Engineer: How does a binder cover exposed hydrophobic side chains when charged ones sit right beside them? That is the problem at this site on small ribosomal subunit protein eS24, from Thermoprotei.

The target sequence is: MGKNVQVGEFAGEVVEEKYNPLIRRREVVLRIGHVGKGTISRGLVRAELARLYNVSVEHVYVKKIETEYGMGVSVVKAHIYDSPDRARYFEPEYIVKRNEEALQKLQQAQGG

The starting design, a helical minibinder of 72 residues, is: SKEMEKRFLKEVDKLLDEVDDDMDADEFLERYEAIVEKFLAMGGISFAFAEREFFKAIDKYKAKKERIKANQ

Predicted starting complex, target first:
Amino acid sequence: MGKNVQVGEFAGEVVEEKYNPLIRRREVVLRIGHVGKGTISRGLVRAELARLYNVSVEHVYVKKIETEYGMGVSVVKAHIYDSPDRARYFEPEYIVKRNEEALQKLQQAQGG
Amino acid sequence: SKEMEKRFLKEVDKLLDEVDDDMDADEFLERYEAIVEKFLAMGGISFAFAEREFFKAIDKYKAKKERIKANQ
């Protein structure tokens, strides 16, 4: 049922997954354990989902990361589109920009 | 059926009328999908019909949002 994921050092699981045939996207919910070790990187989530579903990052948009206070668990909602053109057509512009900025921050941290 | 298609389009038109500055694309899509699910469950429209109308509806949503921005 649930797929295992690894976001940086943090282990997690896909706890909900459904395909939306009207929009042609996969809608997923992750639970990621991070036991008091800072915040979950949106860029790393985006990259790991792309790897898990065998697509480029342009298919993947992280919508929301909510941390359960005191539990060290974050719940992530994300969309994985069949094509990048559909993602750009349907995702709100602020979500597209947020995901692009998160990837840029990740790339800057990795390479300088 | 043709009658159910007309009822579906009427609900989509009501949704479009409710679009304002605060309704983002995620909310619009969620509400449109709820209408589609309702009418598909009743057997009153086809998926192909809903898909064709979906592209028209999202284009109208985007056009309305642009008009709202232009009036700011």
């Amino acid at each position: 049922m649930g797929k295992n994921v690894q976001v940086g050092e943090f282990a997690g699981e896909v706890v909900e997954e459904k395909y939306n045939p009207l929009i042609r996207r996969r809608e997923v919910v992750l639970r990621i354990g991070h036991v008091g070790k800072g915040t979950i990187s949106r860029g790393l989530v985006r990259a790991e989902l792309a790897r898990l579903y065998n697509v480029s990052v342009e298919h993947v948009y992280v919508k929301k990361i909510e941390t359960e206070y005191g539990m060290g668990v974050s719940v992530v909602k994300a969309h994985i589109y069949d094509s990048p053109d559909r993602a750009r057509y349907f995702e709100p512009e602020y979500i597209v920009k947020r995901n692009e900025e998160a990837l840029q921050k990740l790339q800057q941290a990795q390479g300088g | 059926s043709k009658e159910m298609e007309k009822r579906f389009l009427k609900e989509v038109d009501k949704l479009l009328d409710e679009v304002d500055d605060d309704m983002d694309a995620d909310e619009f899509l969620e509400r449109y999908e709820a209408i589609v699910e309702k009418f598909l469950a009743m057997g009153g429209i086809s998926f192909a019909f809903a898909e064709r109308e979906f592209f028209k509806a999202i284009d109208k949503y985007k056009a309305k949002k642009e008009r709202i921005k232009a009036n700011q």

Analyst: The site includes the target's Pro21, Leu22 and Ile23 in a loop and its Tyr89 and Phe90 in a helix, with Arg24, Lys63, Arg86 and Glu91 nearby. The binder faces them with its second and third helices. All structures here, and all verdicts on whether an edit strengthens, weakens or maintains binding, are computed rather than measured.

Engineer: Taking the starting design as the parent sequence, what does E51K do in the third helix?

Analyst: The predicted effect is negative. The binder's Glu51 forms a salt bridge with the target's Arg24, whereas the lysine design cannot be placed on the target with any confidence. Repulsion between lysine and arginine is a plausible cause, but there is no reliable structure to check it against. Glu51 stays.

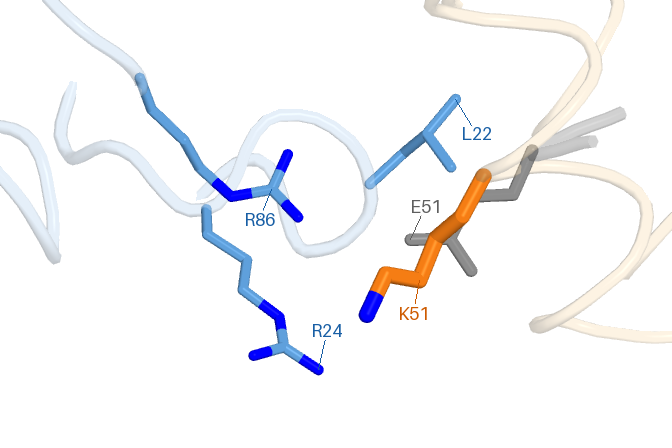
E51K is shown with the old side chain in gray, the new one in orange, and the target's Leu22, Arg24 and Arg86 in blue. Each close-up shows one of several predicted models, with close polar atoms joined by dashes; the description keeps to bonds found in a majority of the models.

Engineer: What about E33T, in the second helix?

Analyst: The modelled interface improves. The binder's Glu33 hydrogen-bonds to the target's Asn20, but also lies near the target's Glu27, another negative charge. Threonine keeps the hydrogen bond with an uncharged side chain, so the gain probably comes from relieving that repulsion. Elsewhere, the binder's Ala25 loses its contact with the target's Pro92. E33T enters the parent sequence.

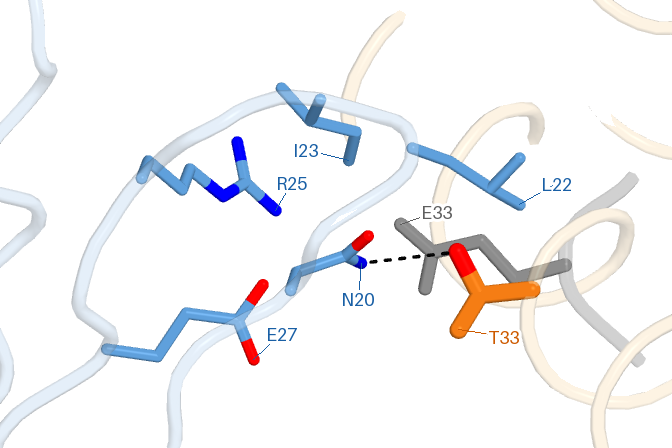
E33T is shown with the target's Asn20, Leu22, Ile23, Arg25 and Glu27.

Engineer: How does the design with A50V, in the third helix, compare?

Analyst: The predicted effect is neutral. Alanine only grazes the target's Leu22, and valine does no better despite its extra methyl groups. The binder's neighbouring Glu51 comes to rest against that leucine, without evident benefit. Position 50 seems too peripheral for this added bulk to matter, and the parent sequence keeps alanine.

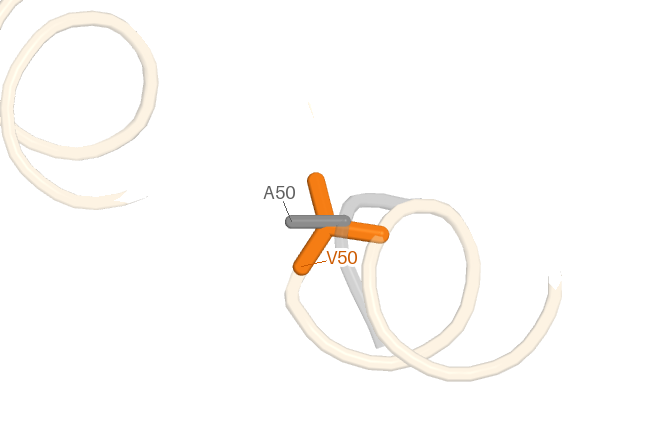
A50V is shown with no target residue near enough to be drawn.

Engineer: And F55K, further along that helix?

Analyst: The modelled interface holds about steady. In this parent sequence, the binder's Phe55 only brushes the target's Arg86, and lysine finds no lasting partner. Exchanging an aromatic ring for a flexible, charged chain is a big chemical change, but the ring apparently has little to lose in this setting. The edit is not carried forward.

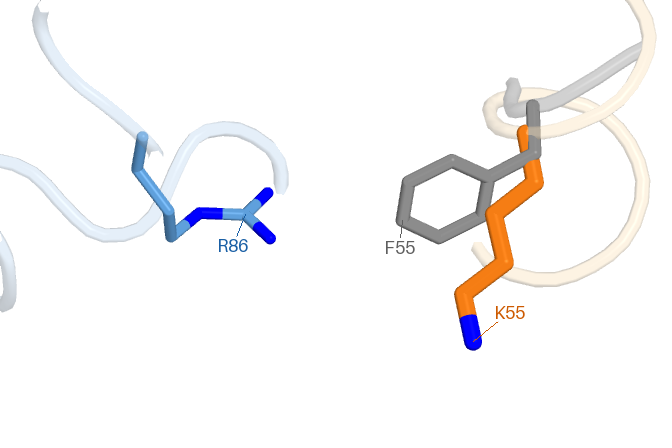
F55K is shown beside the target's Arg86.

Engineer: What happens with I58F, also in the third helix?

Analyst: Its predicted effect is positive. In the parent sequence, Ile58 rests against the target's Tyr89, while phenylalanine reaches both that residue and the adjacent Phe90. The binder's Phe54 also gains contact with the target's Ile23. A broad, flat ring likely fits the target's aromatic pair better than a short, branched chain does. Phe58 is kept alongside Thr33.

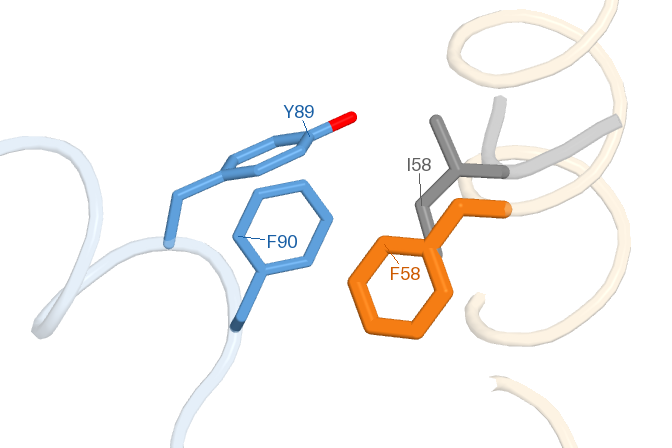
I58F is shown with the target's Tyr89 and Phe90.

Engineer: What does F47V do, near the beginning of that helix?

Analyst: The modelled interface deteriorates sharply. The binder's Phe47 lies against Pro21 and Leu22 in the target's loop, and valine maintains no contact with the target. Lost hydrophobic cover may contribute in this parent sequence, as may the way a beta-branched residue sits in the helix, but this design cannot separate the two. Phe47 stays.

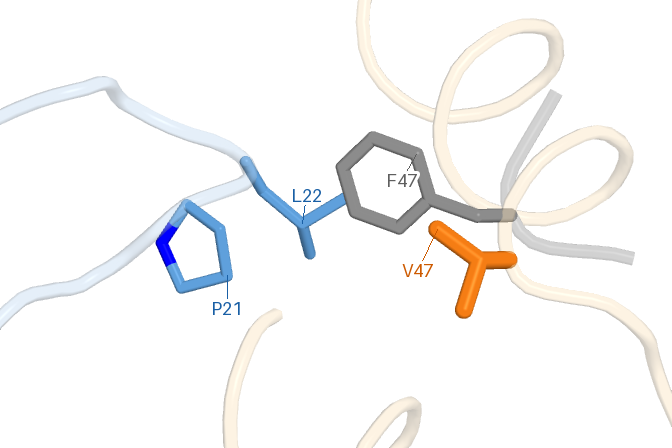
F47V is shown with the target's Pro21 and Leu22.

Engineer: How does D26Y fare in the second helix?

Analyst: There is little predicted effect either way. The binder's Asp26 makes a salt bridge with the target's Lys63 while sitting close to the like-charged Glu91. Tyrosine spreads across the target's Lys63, His79, Glu91, Pro92 and Ile95, and hydrogen-bonds to that glutamate. The new contacts may simply offset the lost salt bridge, so a wider footprint need not be a better one. The parent sequence retains Asp26.

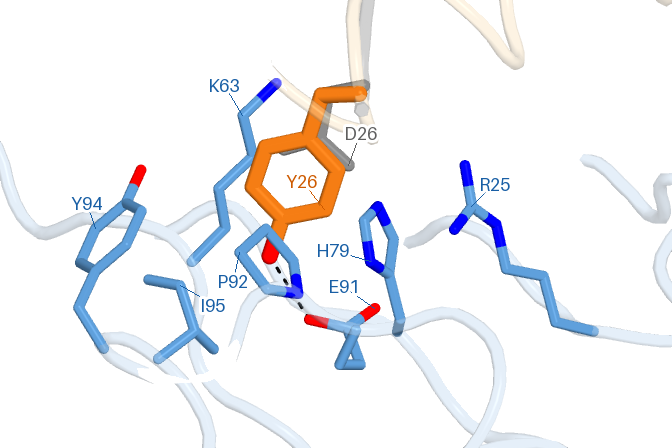
D26Y is shown among the target's Arg25, Lys63, His79, Glu91, Pro92, Tyr94 and Ile95.

Engineer: And L40A, later in the second helix?

Analyst: The predicted effect is negative. Neither leucine nor alanine has a persistent contact with the target here, so the contacts do not explain the result. Leucine might support the packing of the binder's own helices, which a lone methyl group would do less well, but that is conjecture. Leu40 remains.

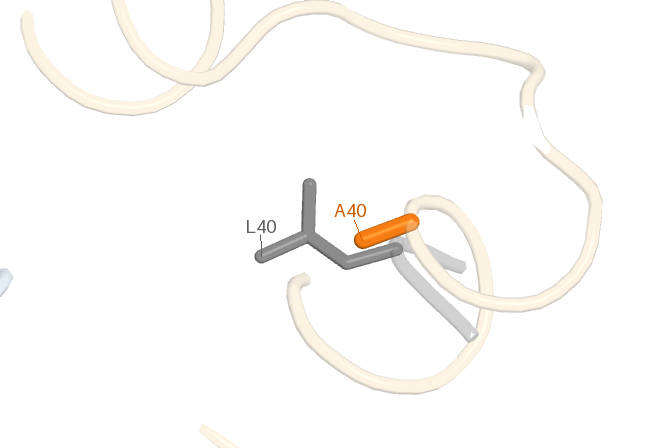
L40A is shown without target residues, none being close enough to draw.

Engineer: Back in the third helix, what comes of F54L?

Analyst: The modelled interface improves greatly. The binder's Phe54 touches the target's Leu22, Ile23 and Phe90, bridging loop and helix, and leucine keeps those same partners. Next door, the binder's Phe55 gains a backbone hydrogen bond to the target's Tyr89. My inference is that the smaller leucine fits this junction more comfortably and lets the helix settle against the target. Leu54 joins Thr33 and Phe58 in the parent sequence.

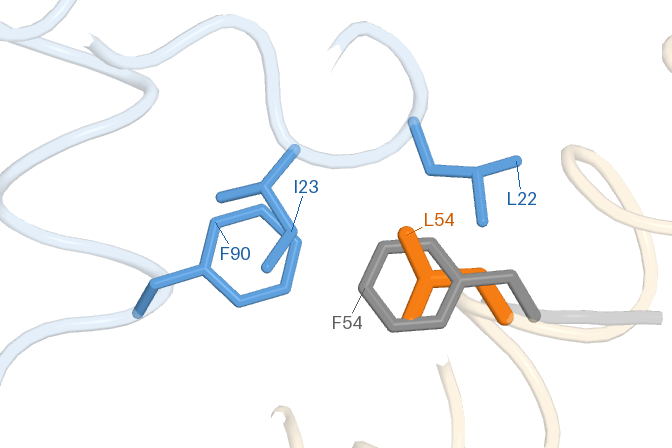
F54L is shown with the target's Leu22, Ile23 and Phe90.

Engineer: On that parent sequence, what does F47W do?

Analyst: The predicted effect is neutral. Tryptophan lies against the target's Pro21 and Leu22, just as phenylalanine does. There appears to be room for the larger ring system, but it finds no additional partner, and the edit is not adopted.

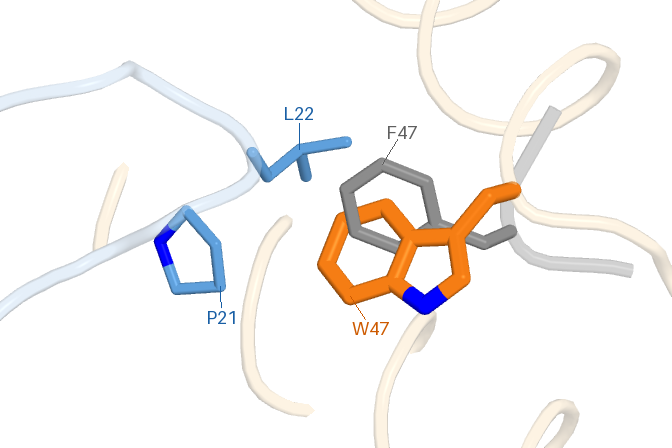
F47W is shown beside the target's Pro21 and Leu22.

Engineer: And F47M at the same position?

Analyst: The modelled interface fares about the same. Methionine keeps phenylalanine's contact with the target's Leu22 and gives up the one with Pro21. This suggests that the current parent sequence needs neither an aromatic ring here nor contact with that proline. Phe47 is retained.

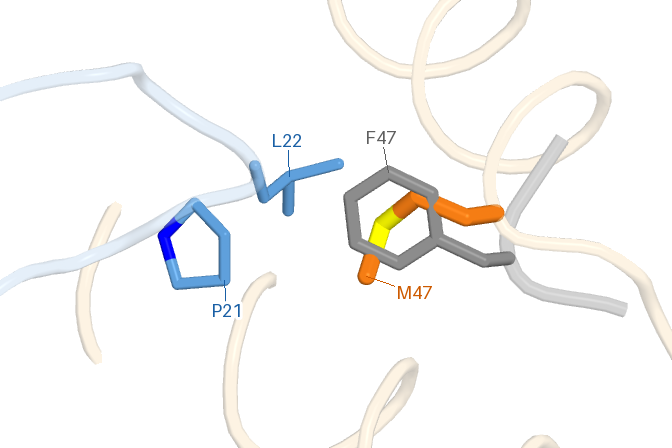
F47M is shown next to the target's Pro21 and Leu22.

Engineer: What about D59Y, further down the third helix?

Analyst: Its predicted effect is negligible. The binder's Asp59 hydrogen-bonds to the target's Tyr89, whereas tyrosine only skims that residue. Meanwhile, the binder's Phe55 gains contact with the target's Arg86. Either the hydrogen bond is worth little, as is common where water competes for it, or the new packing compensates. Asp59 stays.

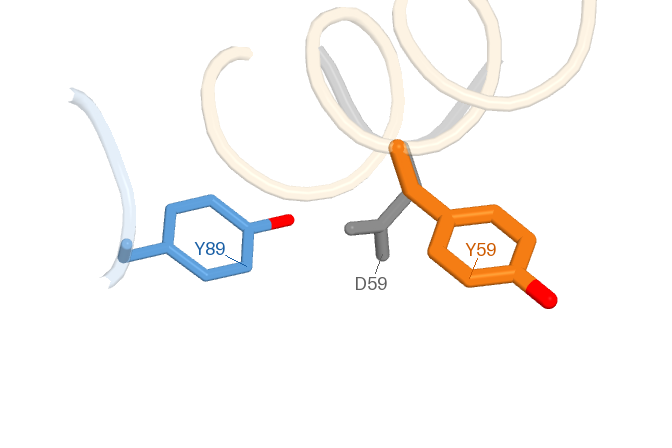
D59Y is shown with the target's Tyr89.

Engineer: How does the design with F47P come out?

Analyst: The predicted effect is neutral. Proline gives up phenylalanine's packing against the target's Pro21 and Leu22 and has no stable contact of its own. Valine loses the same packing and fares much worse, so that loss alone cannot explain both results. The valine design has Phe54, and perhaps Leu54 makes the binder less dependent on position 47. Proline is also better tolerated near the start of a helix than in its middle. The parent sequence is unchanged.

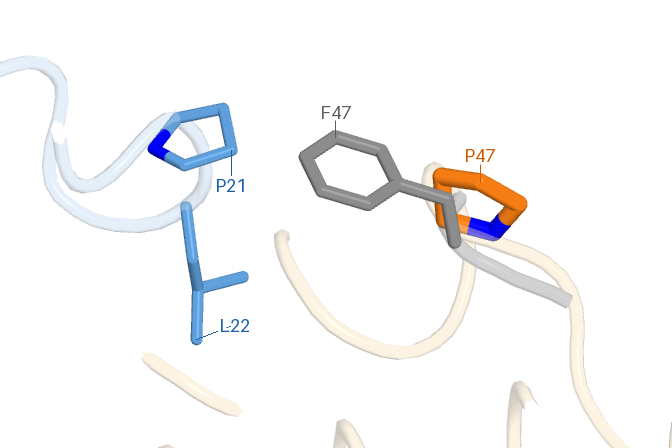
F47P is shown alongside the target's Pro21 and Leu22.

Engineer: What does E51V do, one helical turn along?

Analyst: The modelled interface neither improves nor deteriorates appreciably. In this parent sequence, Glu51 forms salt bridges with the target's Arg24 and Arg86. Valine loses them and makes only glancing contact with the target's Leu22. However, the binder's Thr33 now meets that leucine, and its Phe55 meets the target's Arg86. This packing may make up for the salt bridges, which appear to be replaceable. Glu51 is kept.

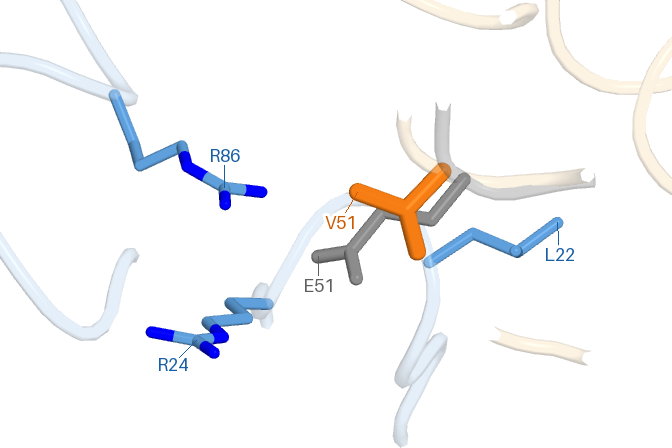
E51V is shown with the target's Leu22, Arg24 and Arg86.

Engineer: And L29K, in the second helix?

Analyst: The predicted effect is strongly negative. The binder's Leu29 nestles against the target's Ile23 and Phe90. Lysine still touches both and even hydrogen-bonds to the backbone of Phe90, but it brings a positive charge close to the target's Arg25. The binder's Lys62 also loses its hydrogen bond to the backbone of the target's Tyr89, though its Phe55 gains contact with the target's Arg86. Repulsion and the cost of putting a charge into a hydrophobic patch probably outweigh the gains. Leu29 stays.

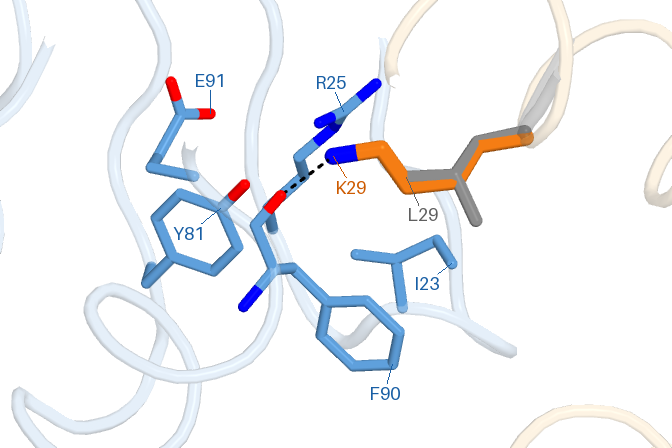
L29K is shown among the target's Ile23, Arg25, Tyr81, Phe90 and Glu91.

Engineer: What happens with F58L in the third helix?

Analyst: The modelled interface deteriorates severely. Leucine touches the target's Tyr89 and Phe90, as phenylalanine does, so the identity of the partners does not account for the drop. Since isoleucine also ranks below phenylalanine here, the likely difference is the ring itself, with its broad surface and its capacity for aromatic interactions. Phe58 remains.

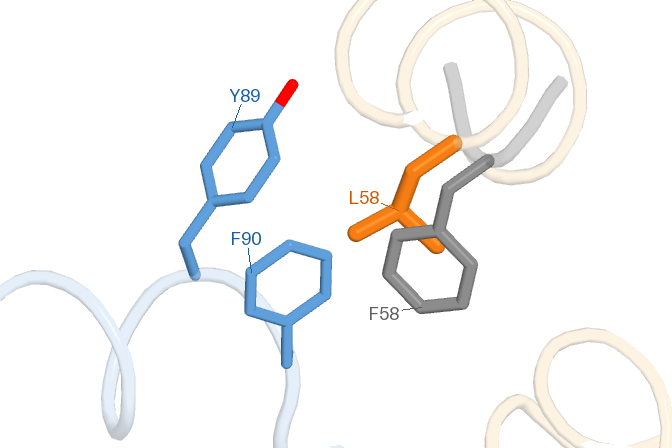
F58L is shown beside the target's Tyr89 and Phe90.

Engineer: How does E51F compare with the parent sequence?

Analyst: The predicted effect is negative. Phenylalanine replaces glutamate's salt bridges to the target's Arg24 and Arg86 with packing against those arginines and Leu22. Valine removes the same charge without a penalty, so the lost salt bridges are unlikely to be the whole cause. A bulky ring may crowd the arginines or screen them from water. Glu51 stays.

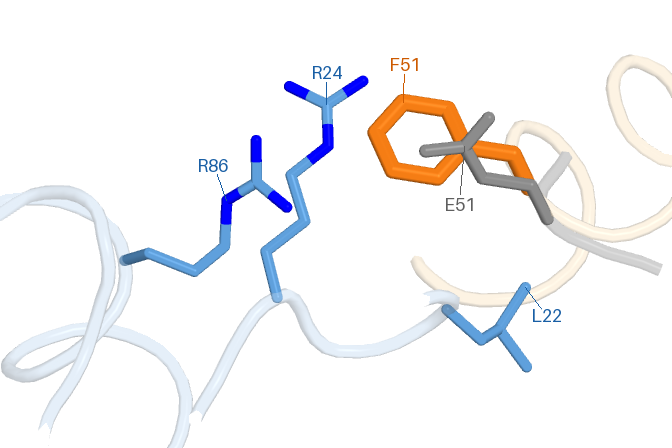
E51F is shown next to the target's Leu22, Arg24 and Arg86.

Engineer: Which design is best overall?

Analyst: The one carrying E33T+F54L+I58F. Its modelled interface improves greatly on that of the starting design and is predicted with confidence.

Its sequence is: SKEMEKRFLKEVDKLLDEVDDDMDADEFLERYTAIVEKFLAMGGISFAFAERELFKAFDKYKAKKERIKANQ

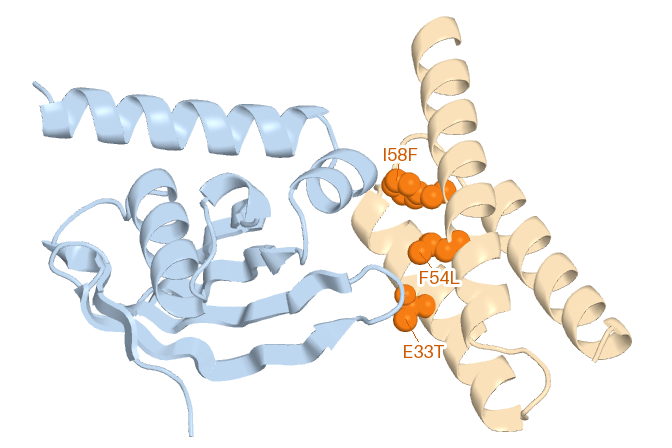
The whole final complex is shown with the target in pale blue, the binder in pale orange, and the side chains of E33T+F54L+I58F as orange spheres.

Engineer: So what does this target want from a binder?

Analyst: The predictions favor a well-fitted hydrophobic centre, with binder positions 29, 54 and 58 covering the target's Leu22, Ile23, Tyr89 and Phe90. They prefer leucine to lysine at 29, leucine to phenylalanine at 54, and phenylalanine to either leucine or isoleucine at 58. Each position appears to need its own shape as well as a nonpolar surface.

Around that centre, they favor an uncharged hydrogen-bonding residue such as threonine at binder position 33, facing the target's Asn20. Glutamate at binder position 51 suits the target's Arg24 and Arg86, although valine does about as well. The best model also pairs the binder's Asp26 with the target's Arg25 and Lys63, and the binder's Asp59 and Lys62 with the target's Tyr89. Binder positions 26, 50, 55 and 59 each tolerate the one substitution examined, and position 47 accepts quite different residues with Leu54 in place.

The predictions argue against lysine at binder positions 29 and 51, near the target's arginines, and against a bulky ring at 51. They also disfavor valine at 47, at least alongside Phe54, and trimming the binder's Leu40 to alanine, even though that residue has no lasting contact with the target.